Designing a minibinder for a cyclic nucleotide-binding domain-containing protein

The target, from a SAR324 cluster bacterium: MQFKDLNKKFKSIELRNGDILFTQGDKTGDGYIIQFGNIQLKTKATMDSKFPVLGPGEIFGVWKVLFEHEERFFTATAITHTSLVVIPEDFLKTELSKMNPFLKHCFKTWIQNHS

The starting 94-residue binder: SILLRILEGSRGEIEVAIESLGSKEAEELAKKFRRDLRRFMSLYEKGFISDEDMARLLALIKKAMIGGSLESARELVDFMEEVLKRAEEKEASH

Predicted complex (target, then binder):
């Protein structure tokens, strides 16, 4: 399966302006590709700050799974009518398991020594 | 690979993490990160960047995202640019 096929393989969901996809601290792990619309990522610390907005073609929500972290780093909110392809958490974990064994070992060693 | 494309395509999430530190320096570091990640991934796929350096990149991204600071963001970007400099010299000599 090629990367360009993800949009066709996985289901899409739609959000209205103002819909919250996930909240900082949630333990959900799906990733997302923006088909159209805009997502704003915020933390409690950045509530009233200017924030960059993610747009079409951008991917988010995947670093939590890579880092084996328990919680979402951000609250994700749709700020327009938005369509997202859902990248299942299990798919992300499977792709991680295909990581080069030496790279995987080095990454685990770095995390243990510098977290 | 699909994983590397997913990670590259998710650079905006890391940019948000860095920009959320809330200074002009953080904005500049986020711009450098955005520019540098695509090139870093490309050179890694071509074999000019080692697995150890890729692993360290991922660990520094984690550090910048989880309890991150301006120092961790500087460390990340400085590392990327150091590795890119060496990898681009290697590519040019190829």
């Amino acid at each position: 399966m090629q990367f360009k096929d993800l949009n066709k393989k996985f289901k899409s969901i739609e959000l209205r302006n103002g819909d919250i996809l996930f909240t900082q601290g949630d333990k959900t792990g799906d990733g997302y590709i923006i088909q159209f619309g805009n997502i704003q990522l915020k933390t409690k610390a950045t509530m009233d700050s200017k924030f960059p907005v993610l747009g079409p073609g951008e991917i988010f929500g995947v670093w939590k799974v890579l880092f084996e972290h328990e919680e979402r780093f951000f609250t994700a909110t749709a700020i327009t009518h938005t369509s997202l392809v859902v990248i299942p958490e299990d798919f992300l974990k499977t792709e991680l398991s295909k990581m080069n064994p030496f790279l995987k070992h080095c990454f685990k060693t770095w995390i243990q020594n510098h977290s | 690979s699909i994983l590397l494309r997913i990670l590259e395509g998710s650079r905006g999430e890391i940019e948000v993490a860095i920009e959320s530190l809330g200074s002009k320096e953080a904005e500049e570091l986020a711009k450098k990160f955005r520019r540098d990640l695509r090139r870093f991934m490309s050179l890694y796929e071509k074999g000019f960047i080692s697995d150890e350096d890729m692993a360290r990149l991922l660990a520094l991204i984690k550090k910048a995202m989880i309890g991150g600071s301006l120092e961790s963001a500087r460390e990340l970007v400085d590392f990327m640019e150091e590795v890119l400099k060496r990898a681009e010299e290697k590519e040019a000599s190829h």

The site is largely hydrophobic. Binder helix 1 lies against target F3, L6, V62 and F91, helix 2 against target L41, P52 and F74, and helix 4 against target F67, F73 and the stretch from F102 to I111. All three meet at target W63. Structures and binding effects here are model predictions, and experiments might show otherwise.

Each design adds binder mutations to the template, meaning the best design so far.

1. What do A17L and E19I in helix 2 do together with I66S in helix 4? The modelled interface deteriorates sharply. L17 only grazes target F74, as alanine did, and I19 loses the glutamate's contact with target P52. The small, polar S66 gives up isoleucine's packing against target H69 and F73, a plausible cost beside aromatic rings.

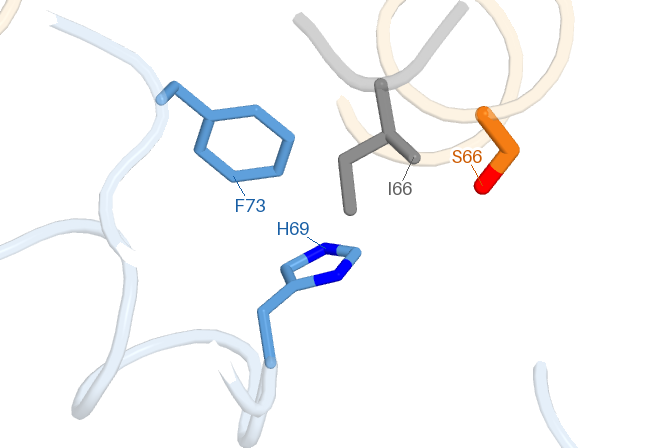
I66S beside target H69 and F73, with the old side chain gray, the new one orange and target residues blue. Here and below, any dashes link polar atoms that lie close in one sampled model; a bond that most other predictions lack is treated as absent in the text.

2. How does the binder fare with I2L in helix 1, E19K in helix 2 and the loop mutation G68R? It is predicted to bind better, and this design becomes the template. L2 trades target M1 and Q2 for the hydrophobic F3 and L6, while keeping F91 and E95. K19 still rests on target P52. Where glycine made no steady contact, R68 hydrogen-bonds to the backbone of target F73 and lies against F74. Either set of new contacts could explain the gain.

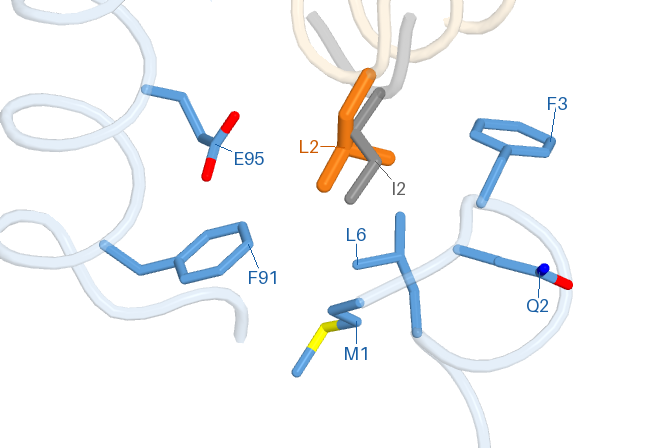
I2L with target M1, Q2, F3, L6, F91 and E95.

3. What follows from L2I, A55G in helix 4 and R68Q? The design ranks worse. I2 returns to target M1 and Q2 and leaves target L6. Without alanine's methyl group, G55 scarcely reaches target C106 and F107, and Q68 loses arginine's hold on target F73 and F74. Any of these losses may contribute.

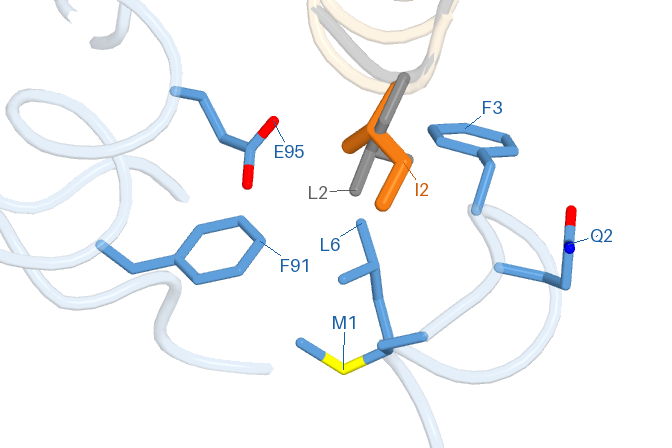
L2I with target M1, Q2, F3, L6, F91 and E95.

4. And if R68Q is paired with R56K in helix 4? The pair is predicted to weaken binding. K56 lies against target W110 just as arginine did, whereas Q68 merely brushes target T43. The lost backbone hydrogen bond and aromatic packing at position 68 are the likelier cause, suggesting that arginine's reach matters.

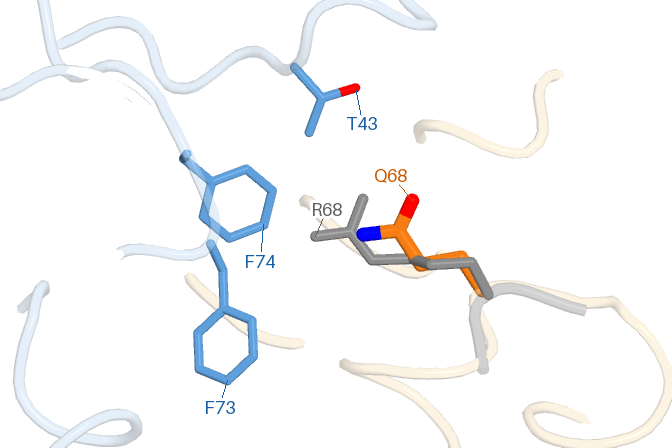
R68Q with target T43, F73 and F74.

5. What is the effect of L7F in helix 1 with E52R and I61M in helix 4? The modelled interface deteriorates. F7 keeps target W63 and L66 and adds M99, while M61 keeps target W63 and F67. However, R52 largely withdraws from target F102, and binder I6 loses target L6 and I59. The larger ring may disturb the seating of helix 1, though these mixed changes give no clear cause.

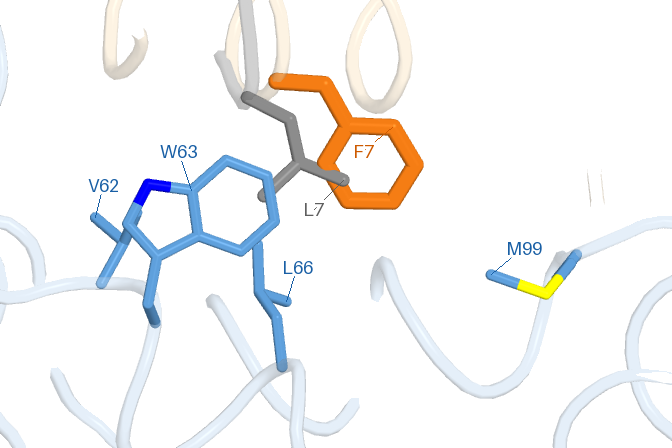
L7F with target V62, W63, L66 and M99.

6. How does helix 4 respond to A55E, A59L and I61V? The design is predicted to bind far worse. E55 leaves alanine's place against target C106 and F107 for F102, and L59 barely meets target W110, where alanine packed. V61 keeps its aromatic partners, but binder D51 loses its hydrogen bond to target N100. The alanines probably allow a close approach that bulkier or charged side chains obstruct.

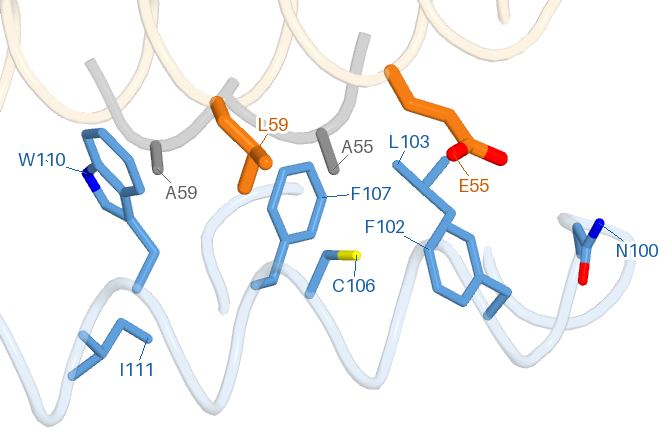
A55E and A59L with target F102, C106, F107 and W110.

7. What happens with G9W and S10Y, where helix 1 ends in a loop? The design ranks far worse, and no reliable bound arrangement emerges. In the template, G9 forms a backbone-to-backbone hydrogen bond with target I59, while S10 touches I59 and hydrogen-bonds to target W63. Such close backbone contact probably leaves too little room for this pair of large rings.

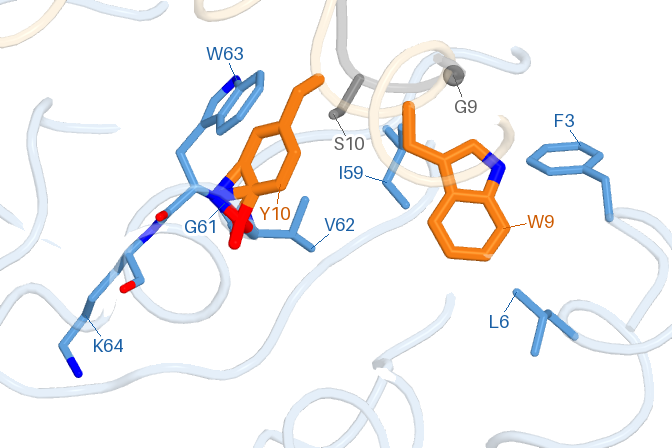
G9W and S10Y near target I59, G61, V62 and W63.

8. What comes of E13V in helix 2 with R56Y and I66L in helix 4? The combination is predicted to be strongly deleterious. Y56 and L66 keep their predecessors' partners. V13 still lies against target L41, W63 and F74, but it cannot make glutamate's hydrogen bond to the backbone of target G61. The binder shifts and helix 1 loses contact with target F91, E95 and L96, suggesting that E13 helps fix its orientation.

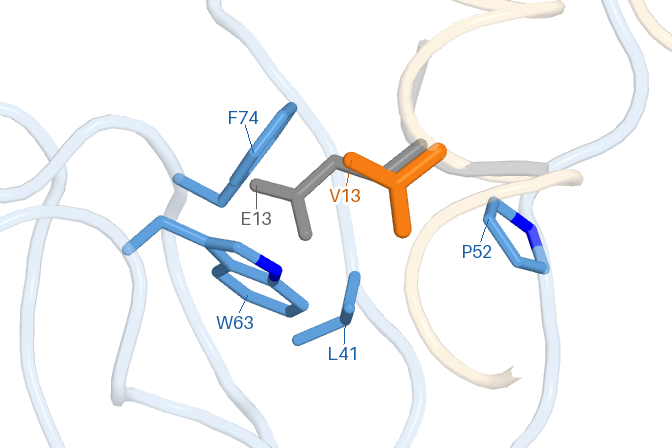
E13V with target L41, P52, W63 and F74, with the old binder laid onto the new pose.

9. How do I6V in helix 1 and K62A in helix 4 perform? They are predicted to weaken binding greatly. V6 retains target V62 but loses target F3, L6 and I59. A62 still touches target F67, but lacks lysine's hydrogen bond to that residue's backbone and its packing on target I111. Both replacements appear too short for their places.

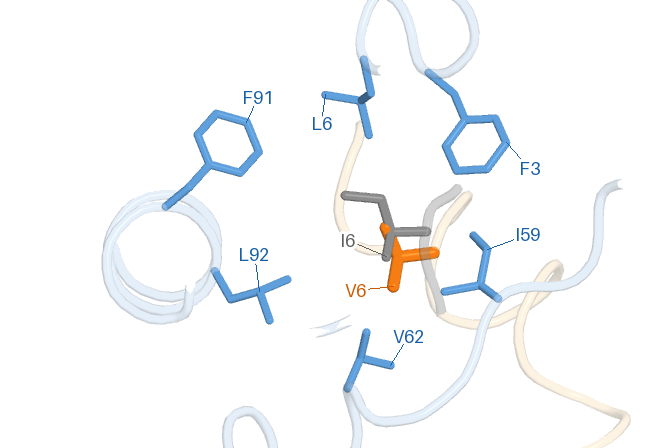
I6V with target F3, L6, I59 and V62.

10. What about E13I with D51F in helix 4? The modelled interface deteriorates severely, and the binder shifts. I13 spreads onto target K42, T43, F51 and P52 but loses the hydrogen bond to target G61. The new phenylalanine at binder position 51 keeps aspartate's neighbours without its hydrogen bond to target N100. Broader packing seems a poor substitute for these polar links.

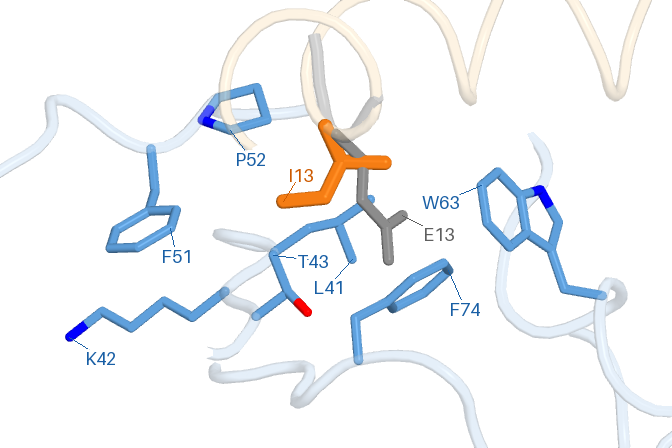
E13I with target L41, K42, T43, F51, P52, W63 and F74, with the old binder laid onto the new pose.

11. Where do E27L in helix 3 and I61G in helix 4 leave the design? It ranks worse. Position 27 has no steady target contact in either form. Isoleucine 61 packed against target W63 and F67, whereas glycine barely reaches F67. Lost hydrophobic packing is the likely cost, and glycine may also destabilize the helix.

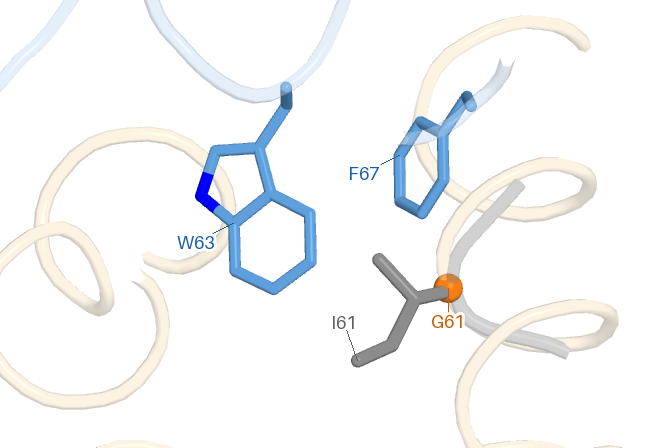
I61G with target W63 and F67.

12. What results from L7V, E13D and K62L? Together they are predicted to weaken binding substantially. V7 keeps target W63 but loses L66. D13 preserves the hydrogen bond to target G61 and touches F60, yet no longer reaches L41 or F74. L62 packs as lysine did, without the hydrogen bond to target F67. Keeping an acid at position 13 is thus not enough in this combination.

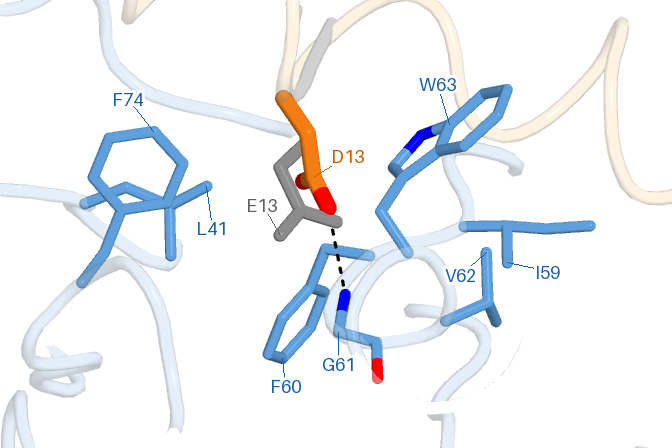
E13D with target L41, F60, G61, W63 and F74.

13. How does E13Q fare alongside Y44I in helix 3? The design is predicted to bind much worse. Although similar in size to glutamate, Q13 loses both the hydrogen bond to target G61 and the packing on W63. I44 gives up tyrosine's faint contact with target N100 and L103, and helix 1 loses some packing too. A carboxylate may suit this stretch of target backbone better than a neutral amide.

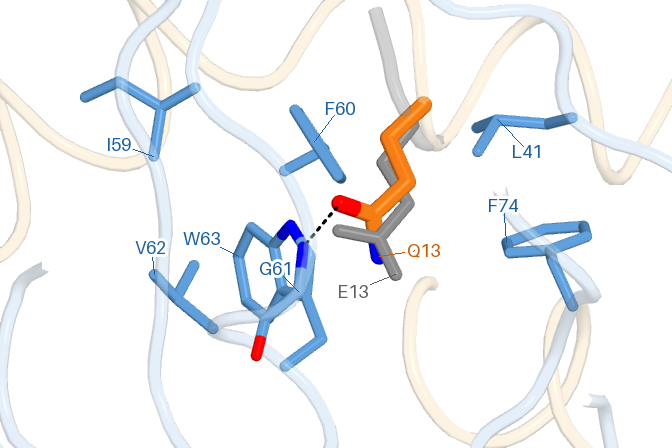
E13Q with target L41, F60, G61, W63 and F74.

14. What do L3F in helix 1 and E13F bring? The design ranks far worse. Binder position 3 moves from target E95 and L96 to M99. F13 keeps target L41, W63 and F74 and adds F60, but its ring cannot replace the hydrogen bond to G61. That loss may combine with poorer packing in helix 1, where I6 and L7 both lose partners.

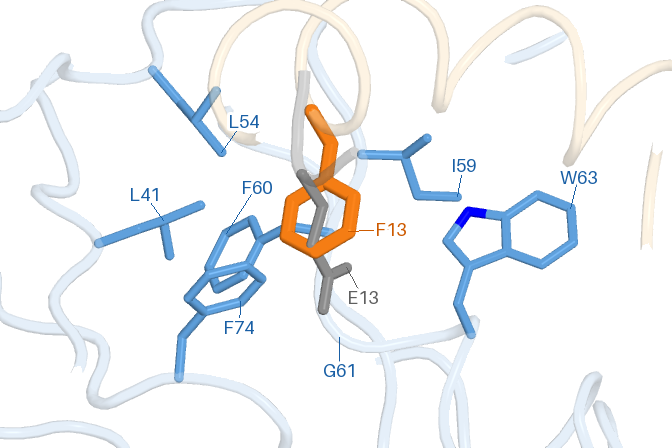
E13F with target L41, F60, G61, W63 and F74.

15. What is the outcome of K19R and E27D? The pair is predicted to be neutral, so the template stays. R19 rests on target P52 as lysine did, and D27, like glutamate, makes no steady target contact. Both mutations preserve charge and leave these positions' roles unchanged.

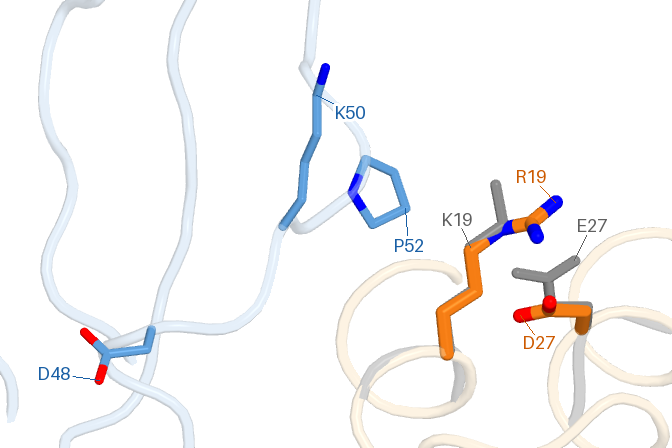
K19R and E27D, with target D48, K50 and P52.

16. How do R11P and I14V in helix 2 affect the design? The modelled interface improves, and this design becomes the template. Neither residue at position 11 steadily touches the target, and V14 packs on target W63 as isoleucine did. Elsewhere, binder I6 gains target L92, L7 gains target V62, and E13 exchanges target L41 for F60, while S10 loses a hydrogen bond and packing with target W63. Proline may suit the start of the helix and subtly reseat it, but the mutated residues' own contacts do not explain the gain.

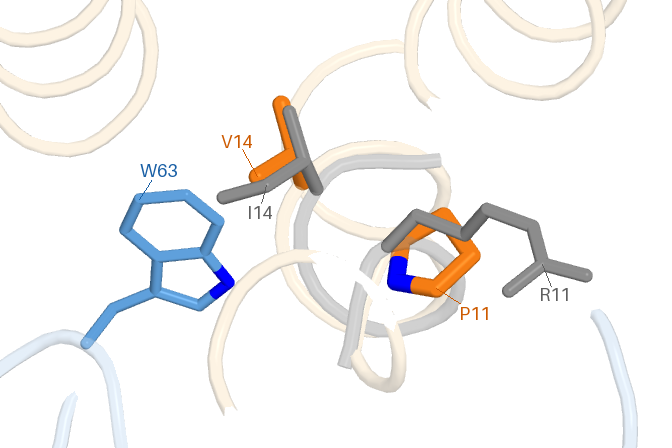
R11P and I14V, with target W63.

Design 16 is the best overall, carrying I2L, R11P, I14V, E19K and G68R. It ranks better than the starting binder, and its predicted interface is confident.

Its sequence: SLLLRILEGSPGEVEVAIKSLGSKEAEELAKKFRRDLRRFMSLYEKGFISDEDMARLLALIKKAMIGRSLESARELVDFMEEVLKRAEEKEASH

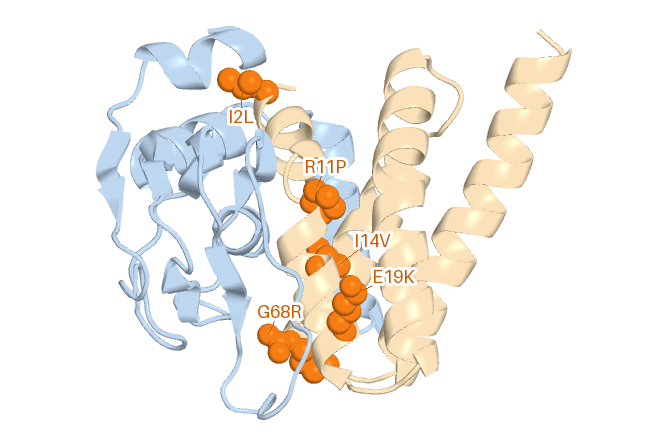
The final complex, with the target pale blue, the binder pale orange and side chains that differ from the start as orange spheres.

The predictions favor a binder that combines fitted hydrophobic packing with hydrogen bonds to the target's backbone, although mutations were always made in groups and individual roles are inferred. In helix 1, they favor aliphatic side chains at L2, L3, I6 and L7, followed by small residues at G9 and S10 beside target I59. In helix 2, they favor E13, which has both the length to pack among aromatics and a carboxylate for the backbone of target G61 and V62. Every design that replaces it ranks far worse. Position 19 accepts lysine or arginine.

In helix 4, the predictions favor D51 for its hydrogen bond to target N100, alanines at 55 and 59 against target C106, F107 and W110, and substantial hydrophobic side chains at L58, I61, M65 and I66 around target W63, F67 and F73. They also favor the long side chains of K62 and R68, though neither keeps its earlier target hydrogen bond in the final model. They weigh against crowding the small positions, shortening I6 or I61, and trading the hydrogen bonds of E13 and D51 for hydrophobic bulk.